Our target is a bacterial four helix bundle protein: MTDIKSHKDLKVWQESMDLVTDIYELVQNFPAEEKYNLTSQIKRSAVSIPSNIAEGAGRKSNLEFIQFLNIASGSLSELETQLEIALRLKFITENEELFKKIIFIRIMITNLKKSLSNKPSSPL

Our starting binder is a nanobody, numbered sequentially along its chain: QLQLVESGGGLVQAGGSMRLSCAASGTLDDFEVGWHRQAPGKQRELVAKIDEDATWYDDSVKGRFTISRDNTKNTVYLQMNSLKVEDTAVYYCAAEDEILADLGYWGQGTQVTVSS

Co-folded model of the target and the binder:
């Protein structure tokens, strides 16, 4: 039996937090002139993912939680696009592990939304 | 406690095929199941993963390996075709809760040896 006591119990939140750590390490190699441009945008998108998961988990209803999960999913897509830009600009090299985490986080968001849709109001 | 038992490993010639099985002691509903492998001196790596809606494969095995699931038998399979010597490893089955962190189970592993 699954017992969710806080957002910290969620696999997707924990994996999103790990992704943030990886992103912060990654962008240390970006050109200094990007500090207030692509570097800051990537960091912002990355942080937004676990932030919105946690915000949604603190809401009263599953419908609200799903709405924040949709926002987190949007931030994940934004991050993915920004990483593709970084690849095309040669700021990073191909990083299979990083894009694998993005794929798995998207799947985890989908699975969590499906779980919430099947429970008629089961806030954390 | 969910228990996982791998079987089907052994010695196979390069270019050959082998099917691994991961039998669970209970339902695999609400679990993601993955096959991992660990070659001598290497880190354990995820090879293939399946949940109810999707499969994923590492690039090194894509097109050669197929993961599948039989929920009536609580069993997950890894069909391995066109085997290469570099596929030699101990293969582990793992089941992880789809939602909750730190709720996962591992099998004991089964040795796959591919000879040239």
């Amino acid at each position: 039996m699954t017992d969710i006591k806080s957002h910290k119990d969620l696999k997707v939140w924990q994996e999103s937090m790990d992704l943030v750590t990886d992103i912060y390490e990654l962008v240390q190699n970006f050109p200094a002139e990007e500090k207030y441009n692509l570097t800051s945008q990537i960091k912002r998108s990355a942080v937004s993912i676990p932030s919105n998961i946690a915000e949604g988990a603190g809401r009263k209803s599953n419908l609200e939680f799903i709405q924040f999960l949709n926002i987190a999913s949007g931030s994940l897509s934004e991050l993915e696009t920004q990483l593709e830009i970084a690849l095309r600009l040669k700021f990073i090299t191909e990083n299979e592990e990083l894009f694998k985490k993005i794929i798995f986080i998207r799947i985890m968001i989908t699975n969590l939304k499906k779980s919430l849709s099947n429970k008629p109001s089961s806030p954390l | 406690q969910l228990q996982l038992v791998e079987s089907g490993g052994g010695l196979v010639q390069a270019g050959g095929s082998m099917r691994l099985s991961c039998a669970a002691s209970g339902t695999l509903d609400d679990f993601e199941v993955g096959w991992h492998r660990q070659a001598p001196g290497k880190q354990r790596e995820l090879v293939a993963k399946i949940d109810e809606d999707a499969t994923w494969y590492d690039d090194s095995v894509k097109g050669r390996f197929t993961i599948s699931r039989d929920n009536t038998k609580n069993t997950v399979y890894l069909q391995m075709n066109s085997l290469k010597v570099e596929d030699t490893a101990v293969y582990y089955c793992a089941a992880e809760d789809e939602i909750l962190a730190d709720l996962g189970y591992w099998g004991q592993g089964t040795q796959v040896t591919v000879s040239s």

Every structure and change in binding we discuss is computed, and none is measured.

## Mutant 1: A101R

We begin with A101R, in the binder's CDR3 loop. Ala101 makes a backbone-to-backbone hydrogen bond with target Asp9 and rests against target Lys11 and Gln14. Predicted binding is weaker than that of the starting design, which remains our incumbent. No reliable bound structure emerges, but arginine may be too long for a position so close to the target's backbone.

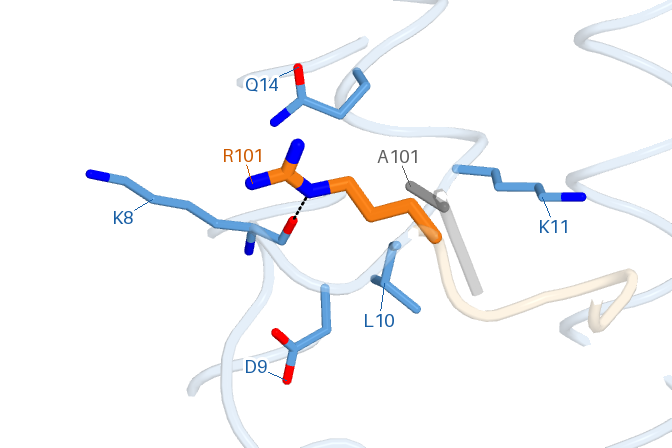
A101R beside target Asp9, Lys11 and Gln14, with the old side chain gray, the new one orange and target residues blue. Only one of the repeated predictions is pictured each time, with dashes for its possible hydrogen bonds; the description keeps to bonds found in a majority of the models.

## Mutant 2: E32D/E96R/I99L

Next comes E32D/E96R/I99L. Binder Glu32 and Glu96 form salt bridges with target Lys11, while binder Ile99 bonds to that lysine backbone to backbone and nestles against target Asn111, Leu112 and Ser115. The mutant is predicted to engage less strongly than the incumbent. Its placement is uncertain. Arginine could repel the lysine, though we cannot single out one swap.

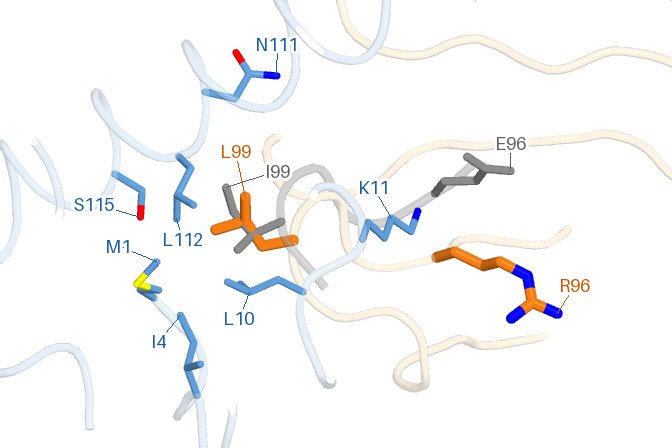
I99L and E96R with target Lys11, Asn111, Leu112 and Ser115.

## Mutant 3: D58E

D58E lengthens a CDR2 residue that has no lasting contact with the target. In the computed ranking it roughly matches the incumbent, which stays. The new glutamate lies near the target's own Glu96, and a like charge presumably offers nothing to gain.

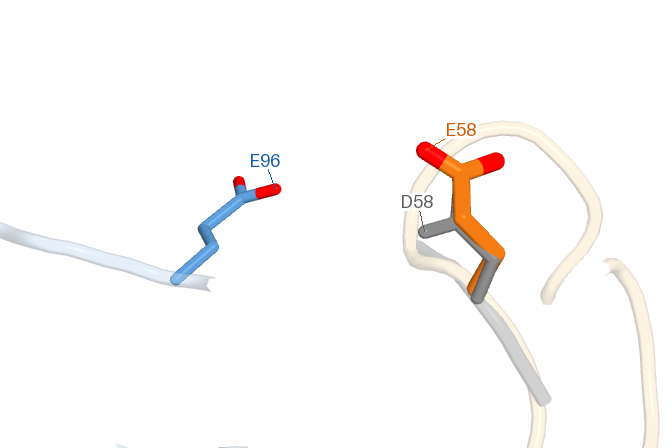
D58E with target Glu96.

## Mutant 4: A101D

A101D replaces the alanine beside target Asp9, Lys11 and Gln14 with an acid. We expect this mutant to bind less strongly than the incumbent. Its contacts are unresolved, but since both charges lose here, I suspect the position prefers something small and uncharged.

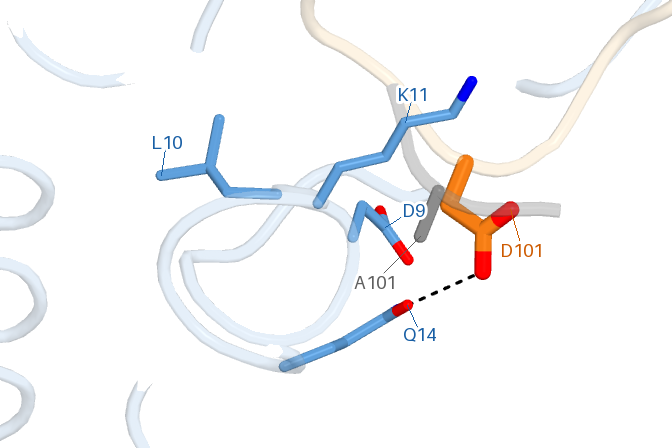
A101D with target Asp9, Leu10, Lys11 and Gln14.

## Mutant 5: D97E

D97E alters a CDR3 residue that has a backbone hydrogen bond to target Lys11. The prediction, in a word, is neutral, so we keep the aspartate. Glutamate preserves the bond, plausibly because a backbone contact can tolerate a slightly longer side chain.

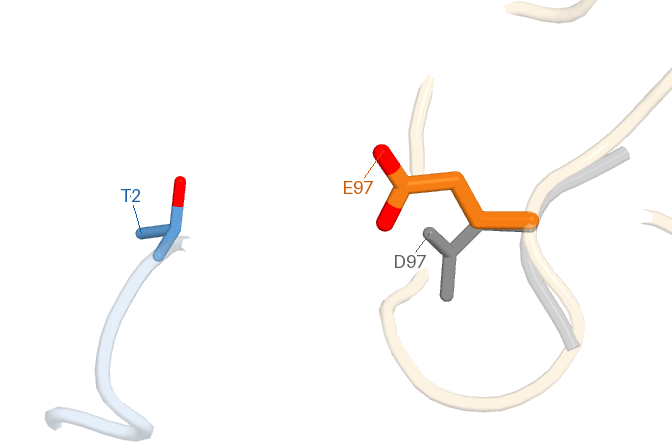
D97E with target Thr2.

## Mutant 6: D30G

Over in CDR1, D30G removes a side chain with no consistent target partner. Modelled binding is stronger than the incumbent's, and we carry D30G forward. Glycine has no steady partner either, so the contacts do not explain the gain.

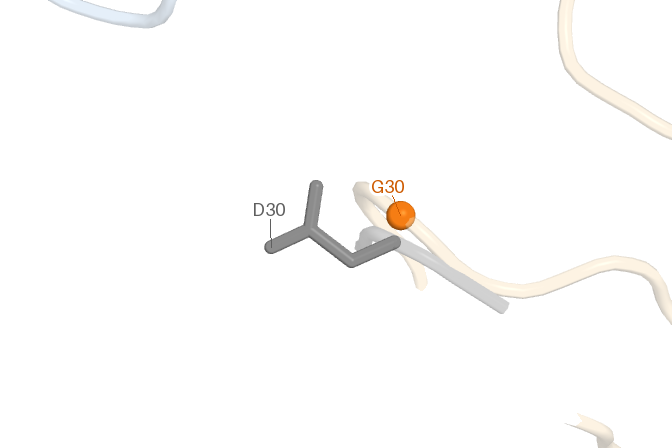
D30G, with no target residue near enough to draw.

## Mutant 7: D97Y

D97Y puts an aromatic ring where aspartate has its backbone bond to target Lys11. The mutant is computed to engage less strongly than the incumbent. We have no dependable structure, but given that glutamate is tolerated, tyrosine's bulk may disturb the loop.

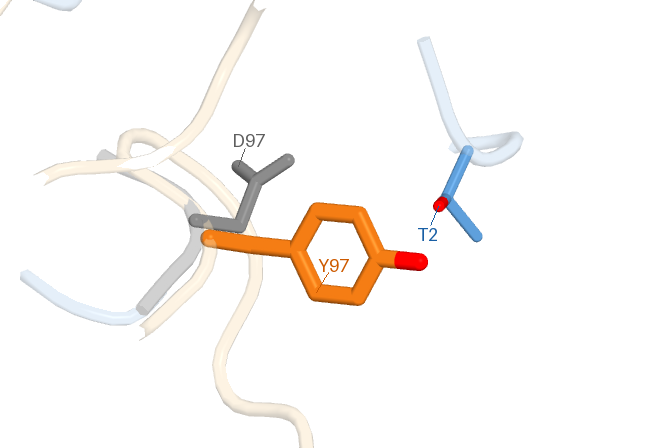
D97Y with target Thr2.

## Mutant 8: W56D

Now consider W56D. In CDR2, Trp56 lies against target Lys100 and Phe104. This swap underperforms the incumbent in the prediction. The new contacts are unknown, though a short acid is probably a poor substitute for a broad ring covering phenylalanine and lysine's hydrocarbon stem.

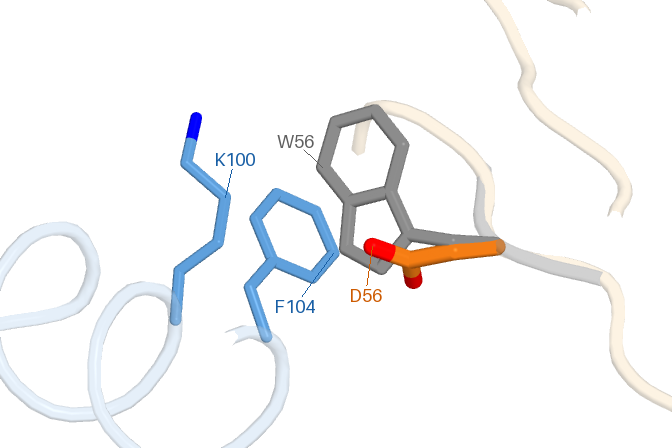
W56D overlaid on the earlier design's pose, with target Lys100 and Phe104.

## Mutant 9: F31Y/W56Y/D97S

F31Y/W56Y/D97S spans all three binder loops. Phe31 has no stable contact, Trp56 covers target Lys100 and Phe104, and Asp97 has its backbone bond to target Lys11. The mutant is predicted to bind less strongly than the incumbent, and cannot be placed with confidence. Shrinking the tryptophan may cost packing, but that swap is not tested alone.

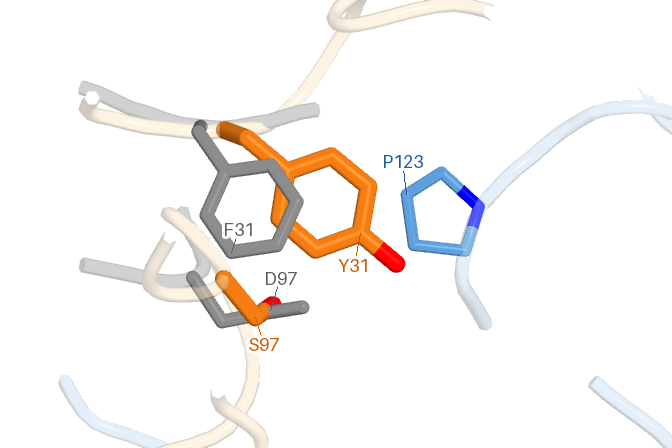
D97S and F31Y with target Pro123.

## Mutant 10: I99Y

I99Y enlarges the residue that bonds to the backbone of target Lys11 and sits against target Asn111, Leu112 and Ser115. In brief, the prediction is far worse. No convincing complex results. Perhaps the ring is hard to accommodate with the surrounding binder residues as they stand.

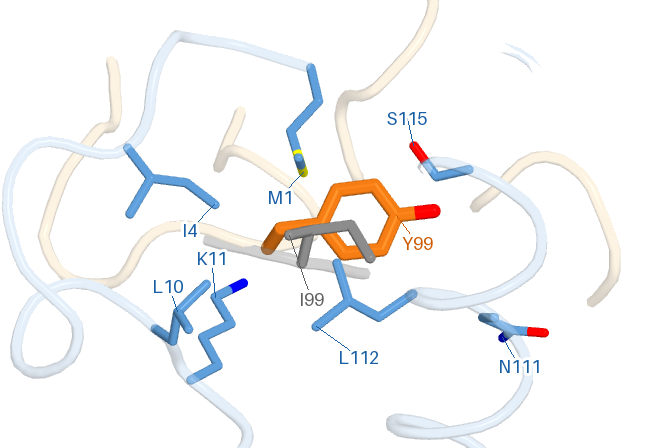
I99Y with target Leu10, Lys11, Asn111, Leu112 and Ser115.

## Mutant 11: W56V/E98R/I99D

W56V/E98R/I99D changes binder Trp56, on target Lys100 and Phe104, along with binder Glu98 and Ile99, which both touch the target helix carrying Asn111. Computed binding is far weaker than the incumbent's. Without a trustworthy structure, I can only suggest that giving up two hydrophobic contacts contributes.

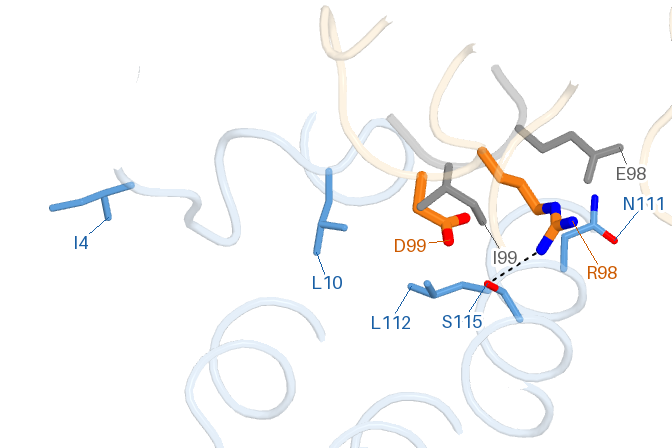
I99D and E98R with target Leu10, Asn111, Leu112 and Ser115.

## Mutant 12: E96R/E98R/I99Y

E96R/E98R/I99Y reverses two binder charges, one paired with target Lys11 and one beside target Asn111, and replaces the isoleucine against target Leu112. This mutant is expected to engage far less strongly than the incumbent. Its geometry is unsettled, and repulsion from the lysine, crowding by tyrosine or both could be responsible.

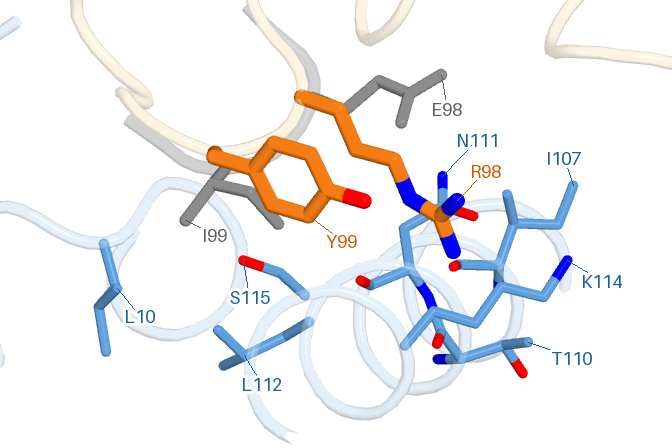
I99Y and E98R overlaid on the earlier design's pose, with target Ile107, Asn111, Leu112 and Lys114.

## Mutant 13: E32Q/E98S/I99Y

E32Q/E98S/I99Y combines the same isoleucine swap with neutral replacements for binder Glu32, salt-bridged to target Lys11, and binder Glu98, against target Asn111. Its predicted standing is about level with the incumbent, which we keep.

Binder Gln32 and Ser98 only graze target Lys11 and Met108. Binder Tyr99 retains isoleucine's backbone bond and packing partners and adds target Met1, while binder Asp97 loses its backbone bond. So tyrosine's effect depends on context, and removing the two acids may let the loop adjust.

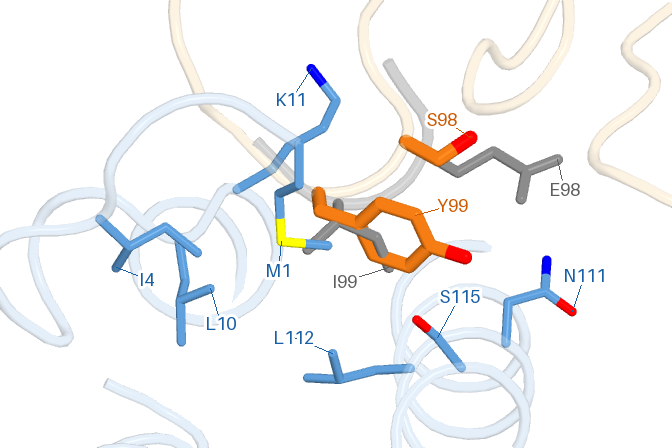
I99Y and E98S with target Met1, Lys11, Asn111, Leu112 and Ser115.

## Mutant 14: D51L

Back in CDR2, D51L replaces an aspartate that, in the incumbent, just brushes target Ile107 and Asn111. The mutant is predicted to bind far more strongly, and D51L joins D30G in the incumbent.

Leucine settles against target Phe104, Ile107 and Met108. Binder Glu52 gains contact with target Ile107 and a hydrogen bond to target Asn111, although binder Asp53 loses its salt bridge to target Lys114. The likely explanation is that leucine covers a greasy patch where burying a charge would be costly.

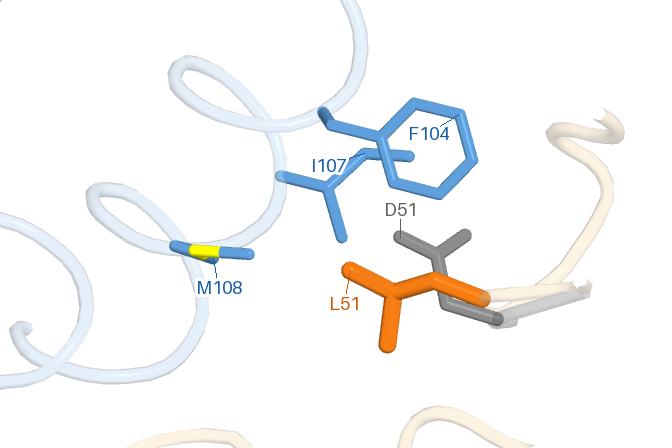
D51L, with the old binder overlaid on the new pose, beside target Phe104, Ile107 and Met108.

## Mutant 15: L51T

L51T puts threonine in place of that leucine on target Phe104, Ile107 and Met108. Summed up, the prediction is much worse, so leucine stays. Threonine scarcely reaches target Ile107 and Asn111, though the salt bridge to target Lys114 returns. Being uncharged is apparently not enough, and the position seems to need hydrophobic bulk.

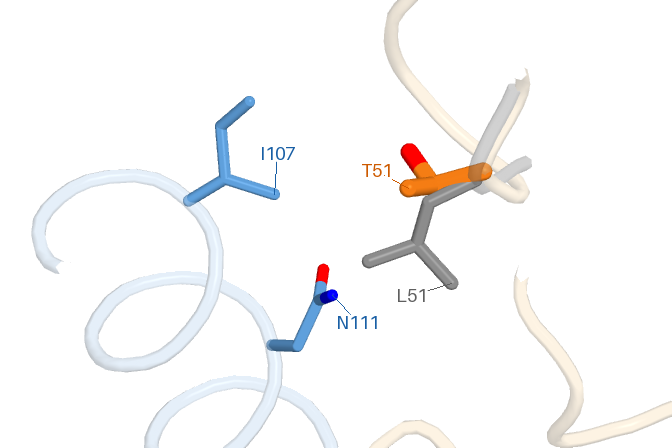
L51T, with the old binder overlaid on the new pose, beside target Ile107 and Asn111.

## Mutant 16: E32I/D97S/E98S

E32I/D97S/E98S removes three binder acids. In the incumbent, Glu32 pairs with target Lys11 and touches target Phe104, Asp97 skims that lysine, and Glu98 leans on target Asn111 and hydrogen-bonds to it. Predicted binding is stronger than the incumbent's, so all three swaps are kept.

Binder Ile32 and Ser97 make only glancing contacts, and Ser98 preserves the hydrogen bond. Binder Trp56 regains target Lys100 and binder Ile99 reaches target Leu124, while binder Leu51 loses target Met108. Shedding charge may make the interface easier to bury, but the credit belongs to the set.

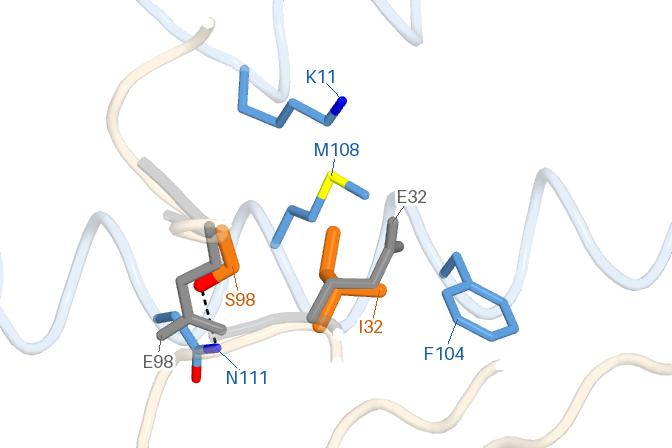
E98S and E32I with target Lys11, Phe104, Met108 and Asn111.

## What the target asks for

Our best design overall carries D30G/E32I/D51L/D97S/E98S and is predicted to bind far better than the start: QLQLVESGGGLVQAGGSMRLSCAASGTLDGFIVGWHRQAPGKQRELVAKILEDATWYDDSVKGRFTISRDNTKNTVYLQMNSLKVEDTAVYYCAAESSILADLGYWGQGTQVTVSS

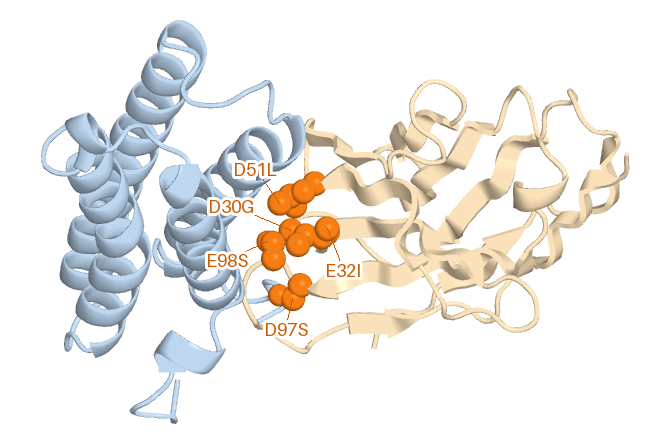
The whole final complex, with the target pale blue, the binder pale orange and side chains that differ from the start as orange spheres.

The predictions favor hydrophobic cover around target Phe104 and Ile107, with leucine at binder position 51 and tryptophan at 56. In this confidently modelled complex, that tryptophan also meets target Lys100 and hydrogen-bonds to target Glu97.

In CDR3, they favor isoleucine at 99 and a small alanine at 101, whose backbones bond to target Lys11 and Asp9 respectively. Glutamate at binder position 96 supplies a salt bridge to that lysine, and serine at 98 suffices to hydrogen-bond with target Asn111. They also prefer glycine at binder position 30, and replacing the acids at 32, 97 and 98 together.

On the binder, they advise against short polar residues at 51, aspartate at 56, charge at 101, and tyrosine introduced alone at 97 or 99. Arginine at 96 or 98 looks unpromising too, though we see it only alongside other swaps.